The target is the Stress responsive A/B Barrel Domain from Alcaligenaceae.

Target sequence: MIIHMVLFKFEEPVTADFEETVEYHCEQIRQHCEGVILFDLKKNFSDRAGGFVYALSSIFKDVESLEKYQPHPVHEELKKYLNNFPGQRVVYDGELGADSLVTPL

Starting nanobody, numbered sequentially along the chain: QVQLVEYGGGSVQAGGYLRLSCVASGSTFRISTMGWYRQAPGKERELVASIMDSGRKYYADSVKGRFTISRDNAKNTVYLQMNSLKPEDTAVYYCAALKKKDTGSIYWGQGTQVTVSS

The two are predicted to dock like this:
Amino acid sequence: MIIHMVLFKFEEPVTADFEETVEYHCEQIRQHCEGVILFDLKKNFSDRAGGFVYALSSIFKDVESLEKYQPHPVHEELKKYLNNFPGQRVVYDGELGADSLVTPL
Amino acid sequence: QVQLVEYGGGSVQAGGYLRLSCVASGSTFRISTMGWYRQAPGKERELVASIMDSGRKYYADSVKGRFTISRDNAKNTVYLQMNSLKPEDTAVYYCAALKKKDTGSIYWGQGTQVTVSS
């Protein structure tokens, strides 16, 4: 499994409709992209956030699923929307072994 | 295969209205999102509005408050009500559909011309 995370630091506060719009795009990705196990973009509530106020958290079945996601039209639309909010992005891509799973919910 | 057929394009004066419809046929059982893209001459195709089978909607900022998307799931039909049309809305409008859990193929209609004159 592949973990893909993005931390977002914005130059300006987001608009009032940001969370609703992002949730629509996340729903599109969950519904249309193959091999997506988790996909979410939520507020970072850590008191150690360093100004990174939102985080994308995702898990893909394998590298192939992540690679299909990258050019997928619903991902391209999420990127177009997020490009209206300039700032810094930090990306983490990592492997998650089956041993890392404690118990399915 | 999914086939998409658009209806309702045409020419109208600024401030006017048009209603587009798009009927999906063929292997439609996995379609979950339908929507409208548009492409003006010399510009990239852009998403205008989309609607999920749940009824959840998206609008581009340029059309919010003027355009309304709706869907009849029983008829596999999506509608775009376009009010307060402006010359910058002039484009070819394409119906689009996406299937659940797909490799990224968008099903496209042939497109319908919308022309808004001053």

All structures and binding changes described here are computed predictions, not laboratory measurements.

The first mutant, T33N + L98N, gives a large predicted loss. In the starting binder, Thr33 (CDR1) hydrogen-bonds to target Gln28 and His32, and Leu98 (CDR3) packs against the same histidine. The mutant cannot be placed reliably, possibly because two polar amides remove nonpolar surface around His32.

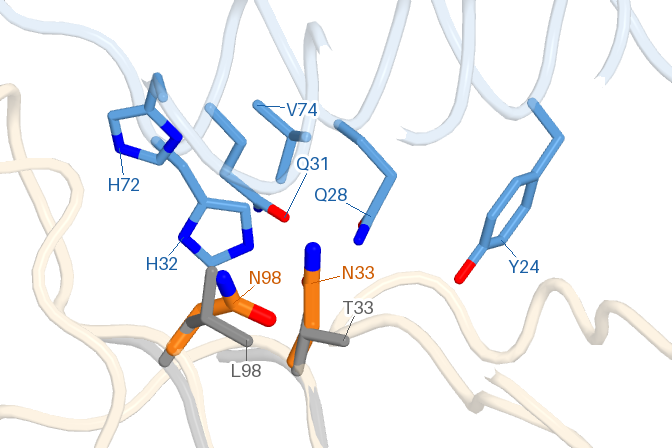
T33N + L98N overlaid on the earlier pose near target Gln28 and His32, with old side chains gray, new ones orange and target residues blue. Each close-up shows one of several predicted models, with close polar atoms joined by dashes; a bond that most other predictions lack is treated as absent in the text.

With S50Y + K57Y in CDR2, predicted affinity falls sharply. Binder Ser50 hydrogen-bonds to target Tyr24, which Lys57 only grazes. No dependable complex emerges, and a ring in place of the small serine may crowd Tyr24.

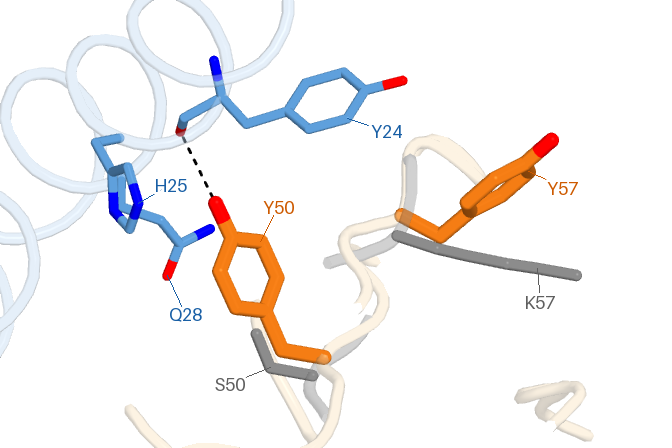
S50Y + K57Y near target Tyr24, His25 and Gln28.

S32G + D102N produces a predicted gain and becomes the best design so far. In CDR3, Asn102 keeps the aspartate's backbone bonds to target His32 and His72 and adds another hydrogen bond to His72. Gly32 in CDR1 gives up the serine's bonds to target Gln31 and His32, but binder Thr33 now bonds to Gln31, and Gly104 to His72. The new bonds plausibly outweigh those lost, and removing a negative charge near target Glu34 may also help.

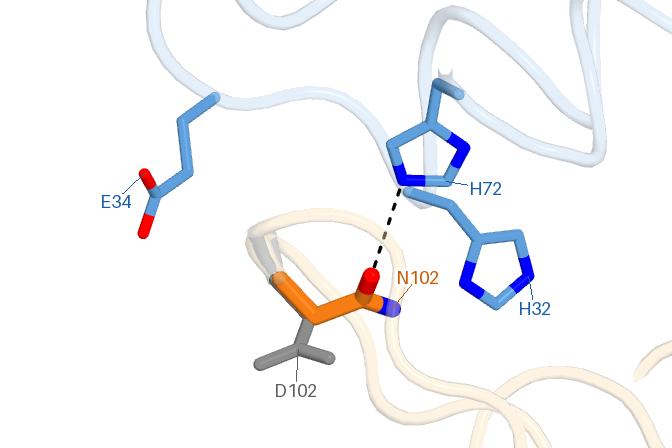
D102N near target His32, Glu34 and His72.

Predicted affinity decreases steeply with G32Y + Y58M. Met58 in CDR2 still packs against target Tyr24, while Tyr32 finds no lasting contact. Binder Thr33, Met52 and Asp53 all lose interactions with target Gln31, suggesting that the bulky Tyr32 disturbs its neighbors, although the edits are not separated.

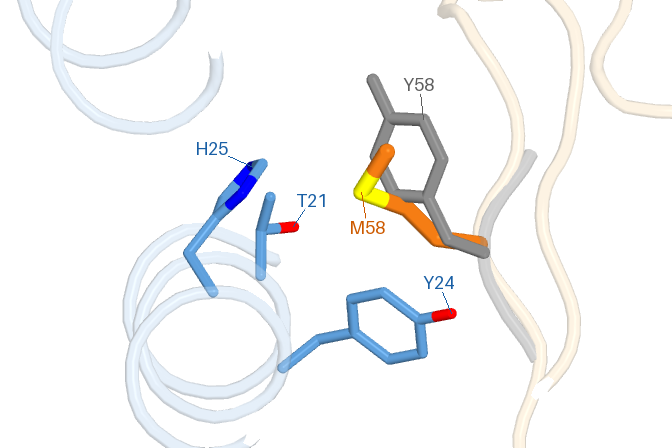
Y58M near target Thr21, Tyr24 and His25.

T33S + K100Y + K101V also brings a large predicted loss, with no reliable binding geometry. Serine lacks the methyl group of Thr33, which packs against target Gln28. In CDR3, Lys100 lies against target Gln31, and Lys101 reaches Glu34 and the Arg30 backbone. Valine has neither the length nor the amine for that role, though any of the edits could be responsible.

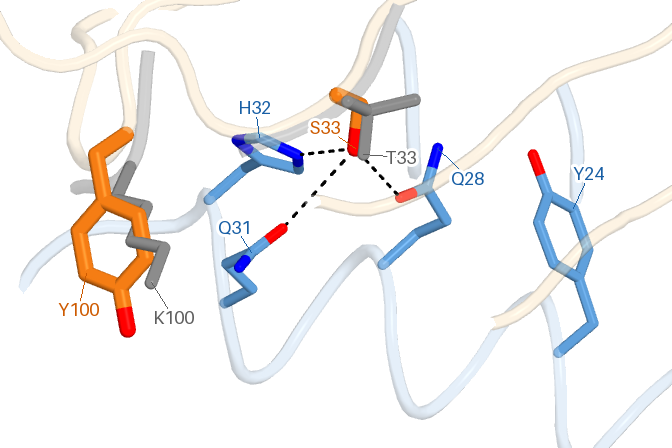
T33S + K100Y near target Gln28, Gln31 and His32.

For R56W + K100V, the predicted loss is again large. Binder Arg56 in CDR2 forms a salt bridge with target Glu27, bonds to the Glu20 backbone and lies along Glu23 and Tyr24. Tryptophan cannot supply a positive charge to this acidic helix, and Val100 shortens a side chain that meets Gln31. The resulting pose is uncertain.

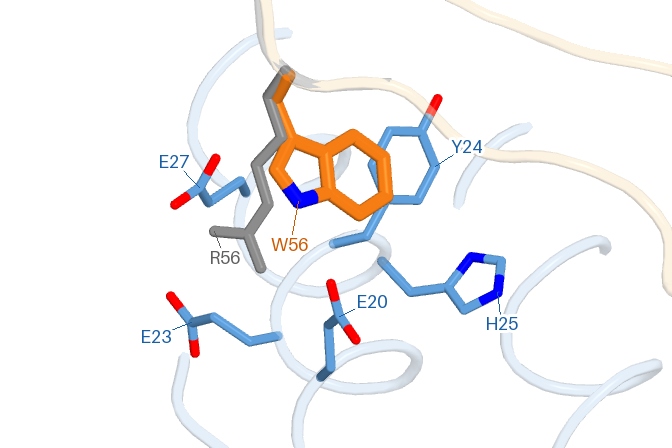
R56W overlaid on the earlier pose near target Glu20, Glu23, Tyr24 and Glu27.

Y58F + T103L lowers predicted affinity markedly and leaves no trustworthy pose. Phenylalanine retains the ring that binder Tyr58 rests against target Tyr24, and Thr103 in CDR3 only brushes target Glu34, Lys68 and His72. These contacts do not explain so large an effect, although the missing hydroxyl or a leucine beside charged residues could matter.

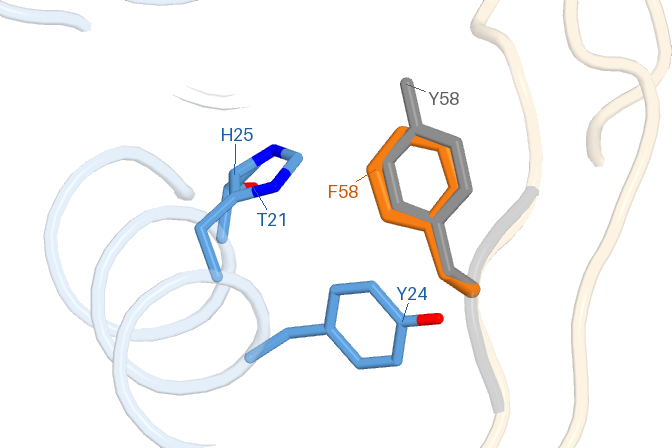
Y58F overlaid on the earlier pose near target Thr21, Tyr24 and His25.

The CDR3 mutant K101R + G104D + I106L shows a predicted loss. Arg101 keeps the backbone bond to target Gln31 but loses the lysine's contacts with Arg30 and Glu34, so charge alone appears insufficient here. Bonds to target His72 disappear at both Asp104 and Asn102, perhaps because replacing glycine reshapes the loop. Leu106 still meets target Pro73.

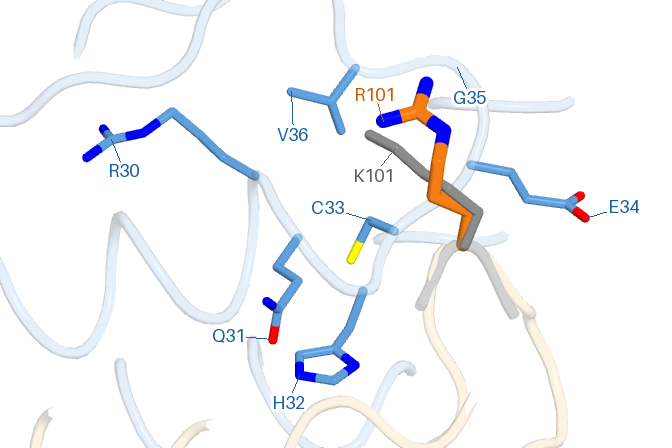
K101R near target Arg30, Gln31 and Glu34.

F29S + S105E increases predicted affinity and is carried forward as the best design so far. Neither position, in CDR1 and CDR3 respectively, touches the target consistently before or after, and binder Gly104 loses its bond to target His72. The contacts therefore do not account for the gain.

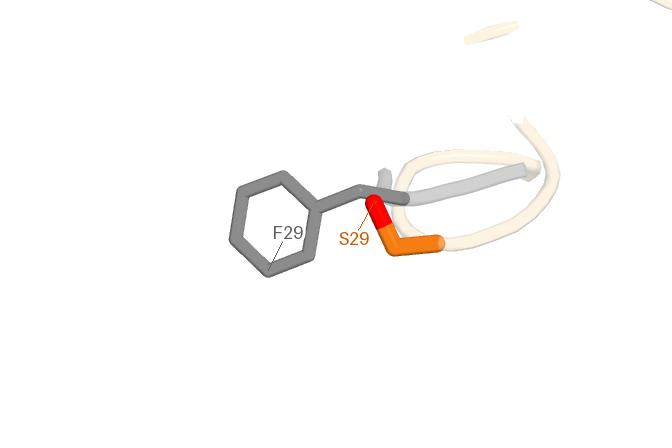
F29S, with no target residue close enough to be drawn.

A large predicted loss follows R56W + Y58I. The edits remove the binder's salt-bridge partner for target Glu27 and its aromatic ring against Tyr24, and the complex is poorly defined. Both mutants containing Trp56 fare badly, consistent with a need for arginine, though neither isolates it.

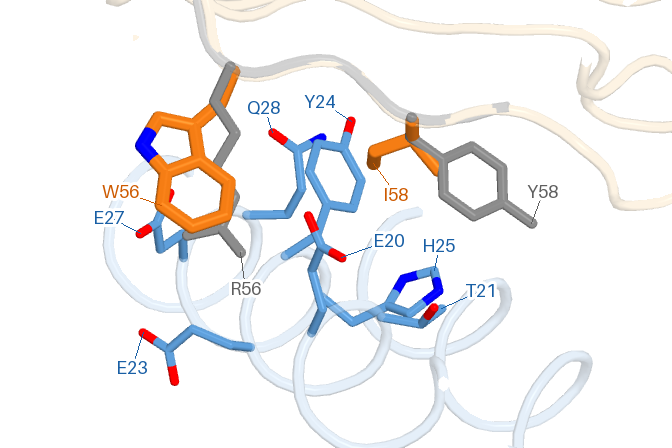
R56W + Y58I overlaid on the earlier pose near target Glu20, Tyr24 and Glu27.

With K99L + K100H + T103L, predicted affinity drops far below that of the best design so far, and no pose is credible. Binder Lys99 bonds to target His32 through its backbone, which leucine could in principle also do. An altered CDR3 shape, changed packing on target Gln31 or the recurring Leu103 might be the cause.

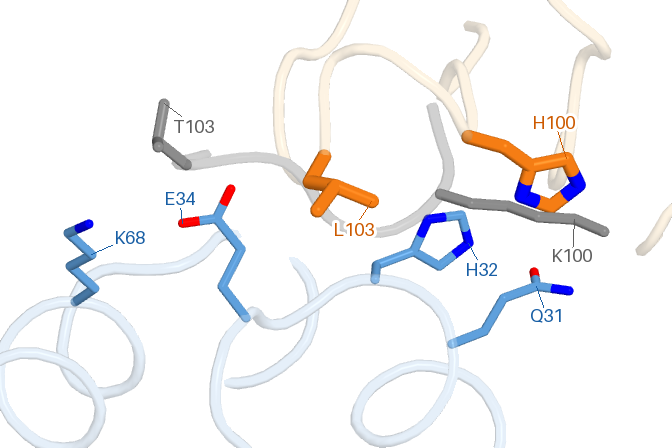
T103L + K100H overlaid on the earlier pose near target Gln31, Glu34 and Lys68.

K99N + I106L results in a large predicted loss, with the binder's placement unresolved. Leu106 preserved the contact with target Pro73 in an earlier mutant, which casts some suspicion on Asn99. The lysine may support the loop conformation that presents its backbone to target His32.

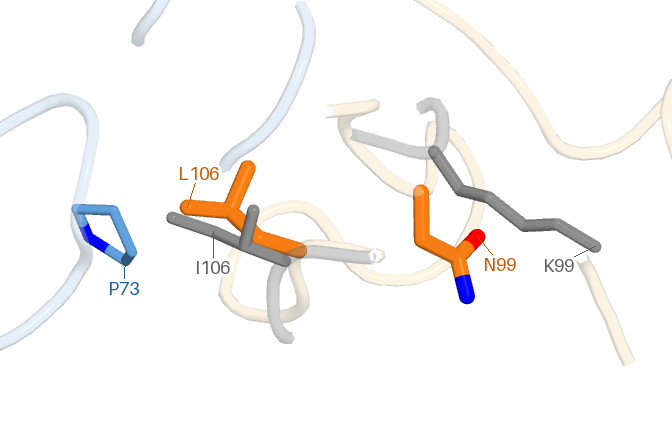
I106L + K99N overlaid on the earlier pose near target Pro73.

Predicted affinity decreases with Y58R + I106V. Both new side chains retain their target partners, Tyr24 and Pro73, and binder Thr103 and Gly104 gain contacts with Lys68 and His72. However, framework Leu47 leaves target Glu77, and framework Lys64 loses its salt bridge with Asp17. The binder may tilt away at this edge, at a cost that easing the repulsion between its Asp61 and target Asp17 does not repay.

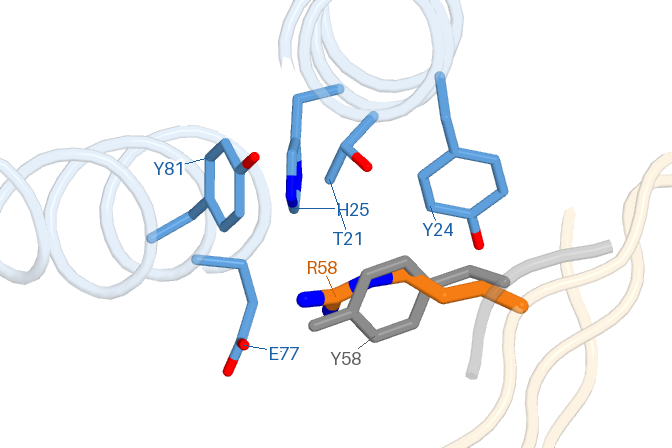
Y58R near target Tyr24, His25 and Glu77.

Y58L + K101T leads to a large predicted loss and no convincing complex. Leucine removes the ring facing target Tyr24. Threonine is probably too short to replace binder Lys101, which bonds to the backbones of target Arg30 and Cys33 and lies against Gln31 and Glu34.

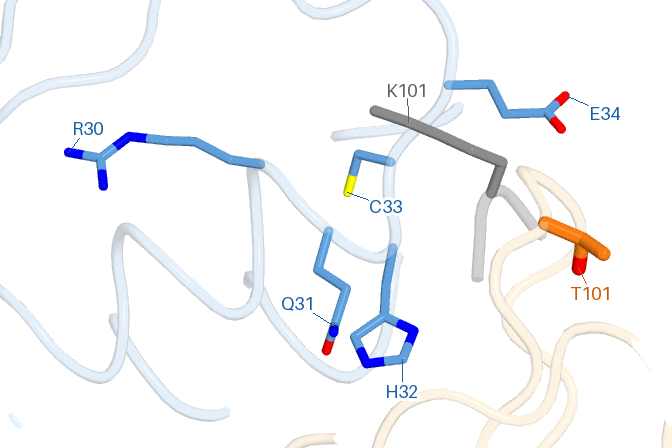
K101T near target Arg30, Gln31, Cys33 and Glu34.

For M52Y + R56Y, predicted affinity decreases greatly, and the model settles on no clear pose. The flexible Met52 in CDR2 fits among target Tyr24, Glu27, Gln28 and Gln31, where a rigid ring may be hard to accommodate. Tyr56 also forfeits the salt bridge to Glu27.

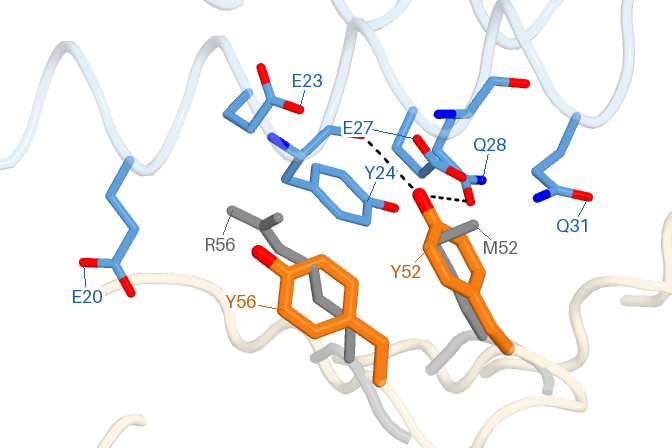
M52Y + R56Y near target Tyr24, Glu27, Gln28 and Gln31.

L98I + K100D + T103G yields a predicted gain and becomes the best design so far. Ile98 maintains packing against target His32, Asp100 adds a hydrogen bond to Gln31, and Gly103 remains peripheral. Binder Thr33 gains packing on His32 and Lys101 a backbone bond to it, while the Arg56 contact with target Glu23 and the Lys101 bond to Cys33 are lost. A closer fit around Gln31 and His32 is a plausible explanation, but no single edit can be credited.

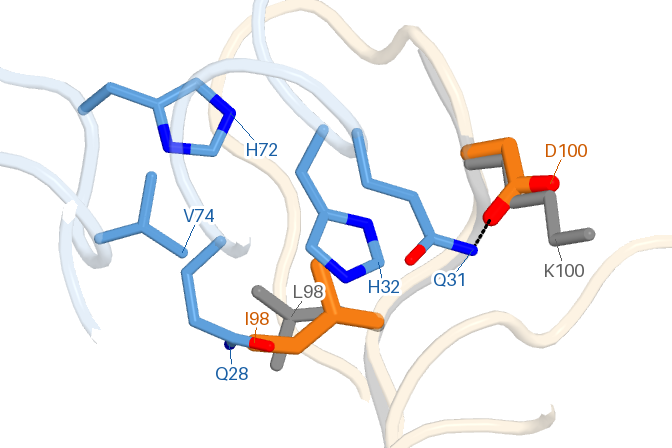
L98I + K100D near target Gln28, Gln31 and His32.

S50V + K101W causes a large predicted loss. Val50 trades the hydrogen bond to target Tyr24 for packing, and binder Met52 and Leu47 lose contact with Tyr24 and Glu77, respectively. Trp101 keeps the backbone bonds to target Gln31 and His32 and lies against His32, Cys33 and Glu34, but loses the bond to Arg30. Nonpolar contact seems a poor substitute for these polar interactions.

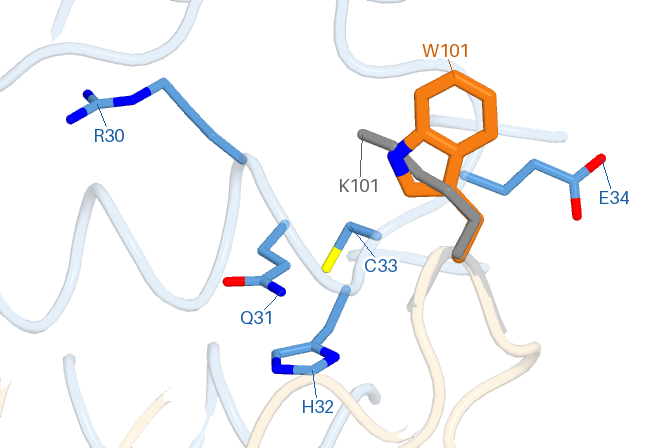
K101W near target Arg30, His32, Cys33 and Glu34.

The best design overall combines F29S + S32G + L98I + K100D + D102N + T103G + S105E. It has a confidently modelled interface and a large predicted gain over the start.

Final sequence: QVQLVEYGGGSVQAGGYLRLSCVASGSTSRIGTMGWYRQAPGKERELVASIMDSGRKYYADSVKGRFTISRDNAKNTVYLQMNSLKPEDTAVYYCAAIKDKNGGEIYWGQGTQVTVSS

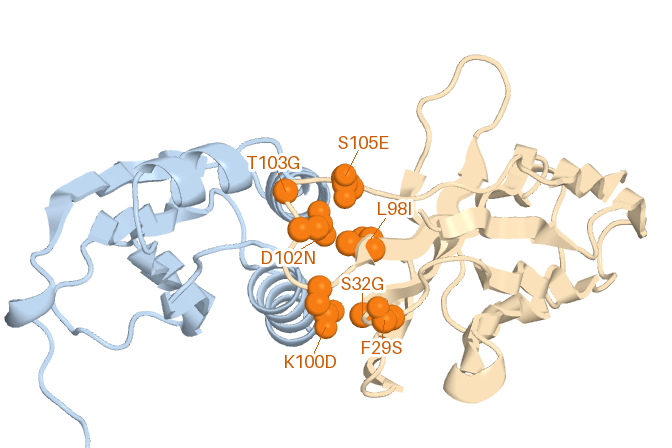
The final complex, with the target pale blue, the binder pale orange and side chains that differ from the start as orange spheres.

Because every mutant combines edits, preferences at single positions remain inferences. Around target Gln28, Gln31 and His32, the predictions favor compact hydrogen-bonding side chains, binder Thr33 and Asp100, beside an aliphatic residue at 98. They also favor a CDR3 whose backbone at 99, 101 and 102 bonds to Gln31 and His32, with lysine at 101 reaching Arg30 and Glu34 and asparagine at 102 meeting His72. Target Tyr24 is best served by a small hydroxyl at binder position 50, a flexible methionine at 52 and tyrosine at 58. Positive charge suits the acidic helix, with binder Arg56 pairing with target Glu27 and Lys64 with Asp17, while Leu47 and Ile106 pack against target Glu77 and Pro73.

The predictions favor keeping binder positions 32, 50 and 103 small, avoiding aromatic rings at 52 and 56, and leaving Thr33, Tyr58, Lys99 and Lys101 in place, since every mutant that replaces one of these shows a predicted loss.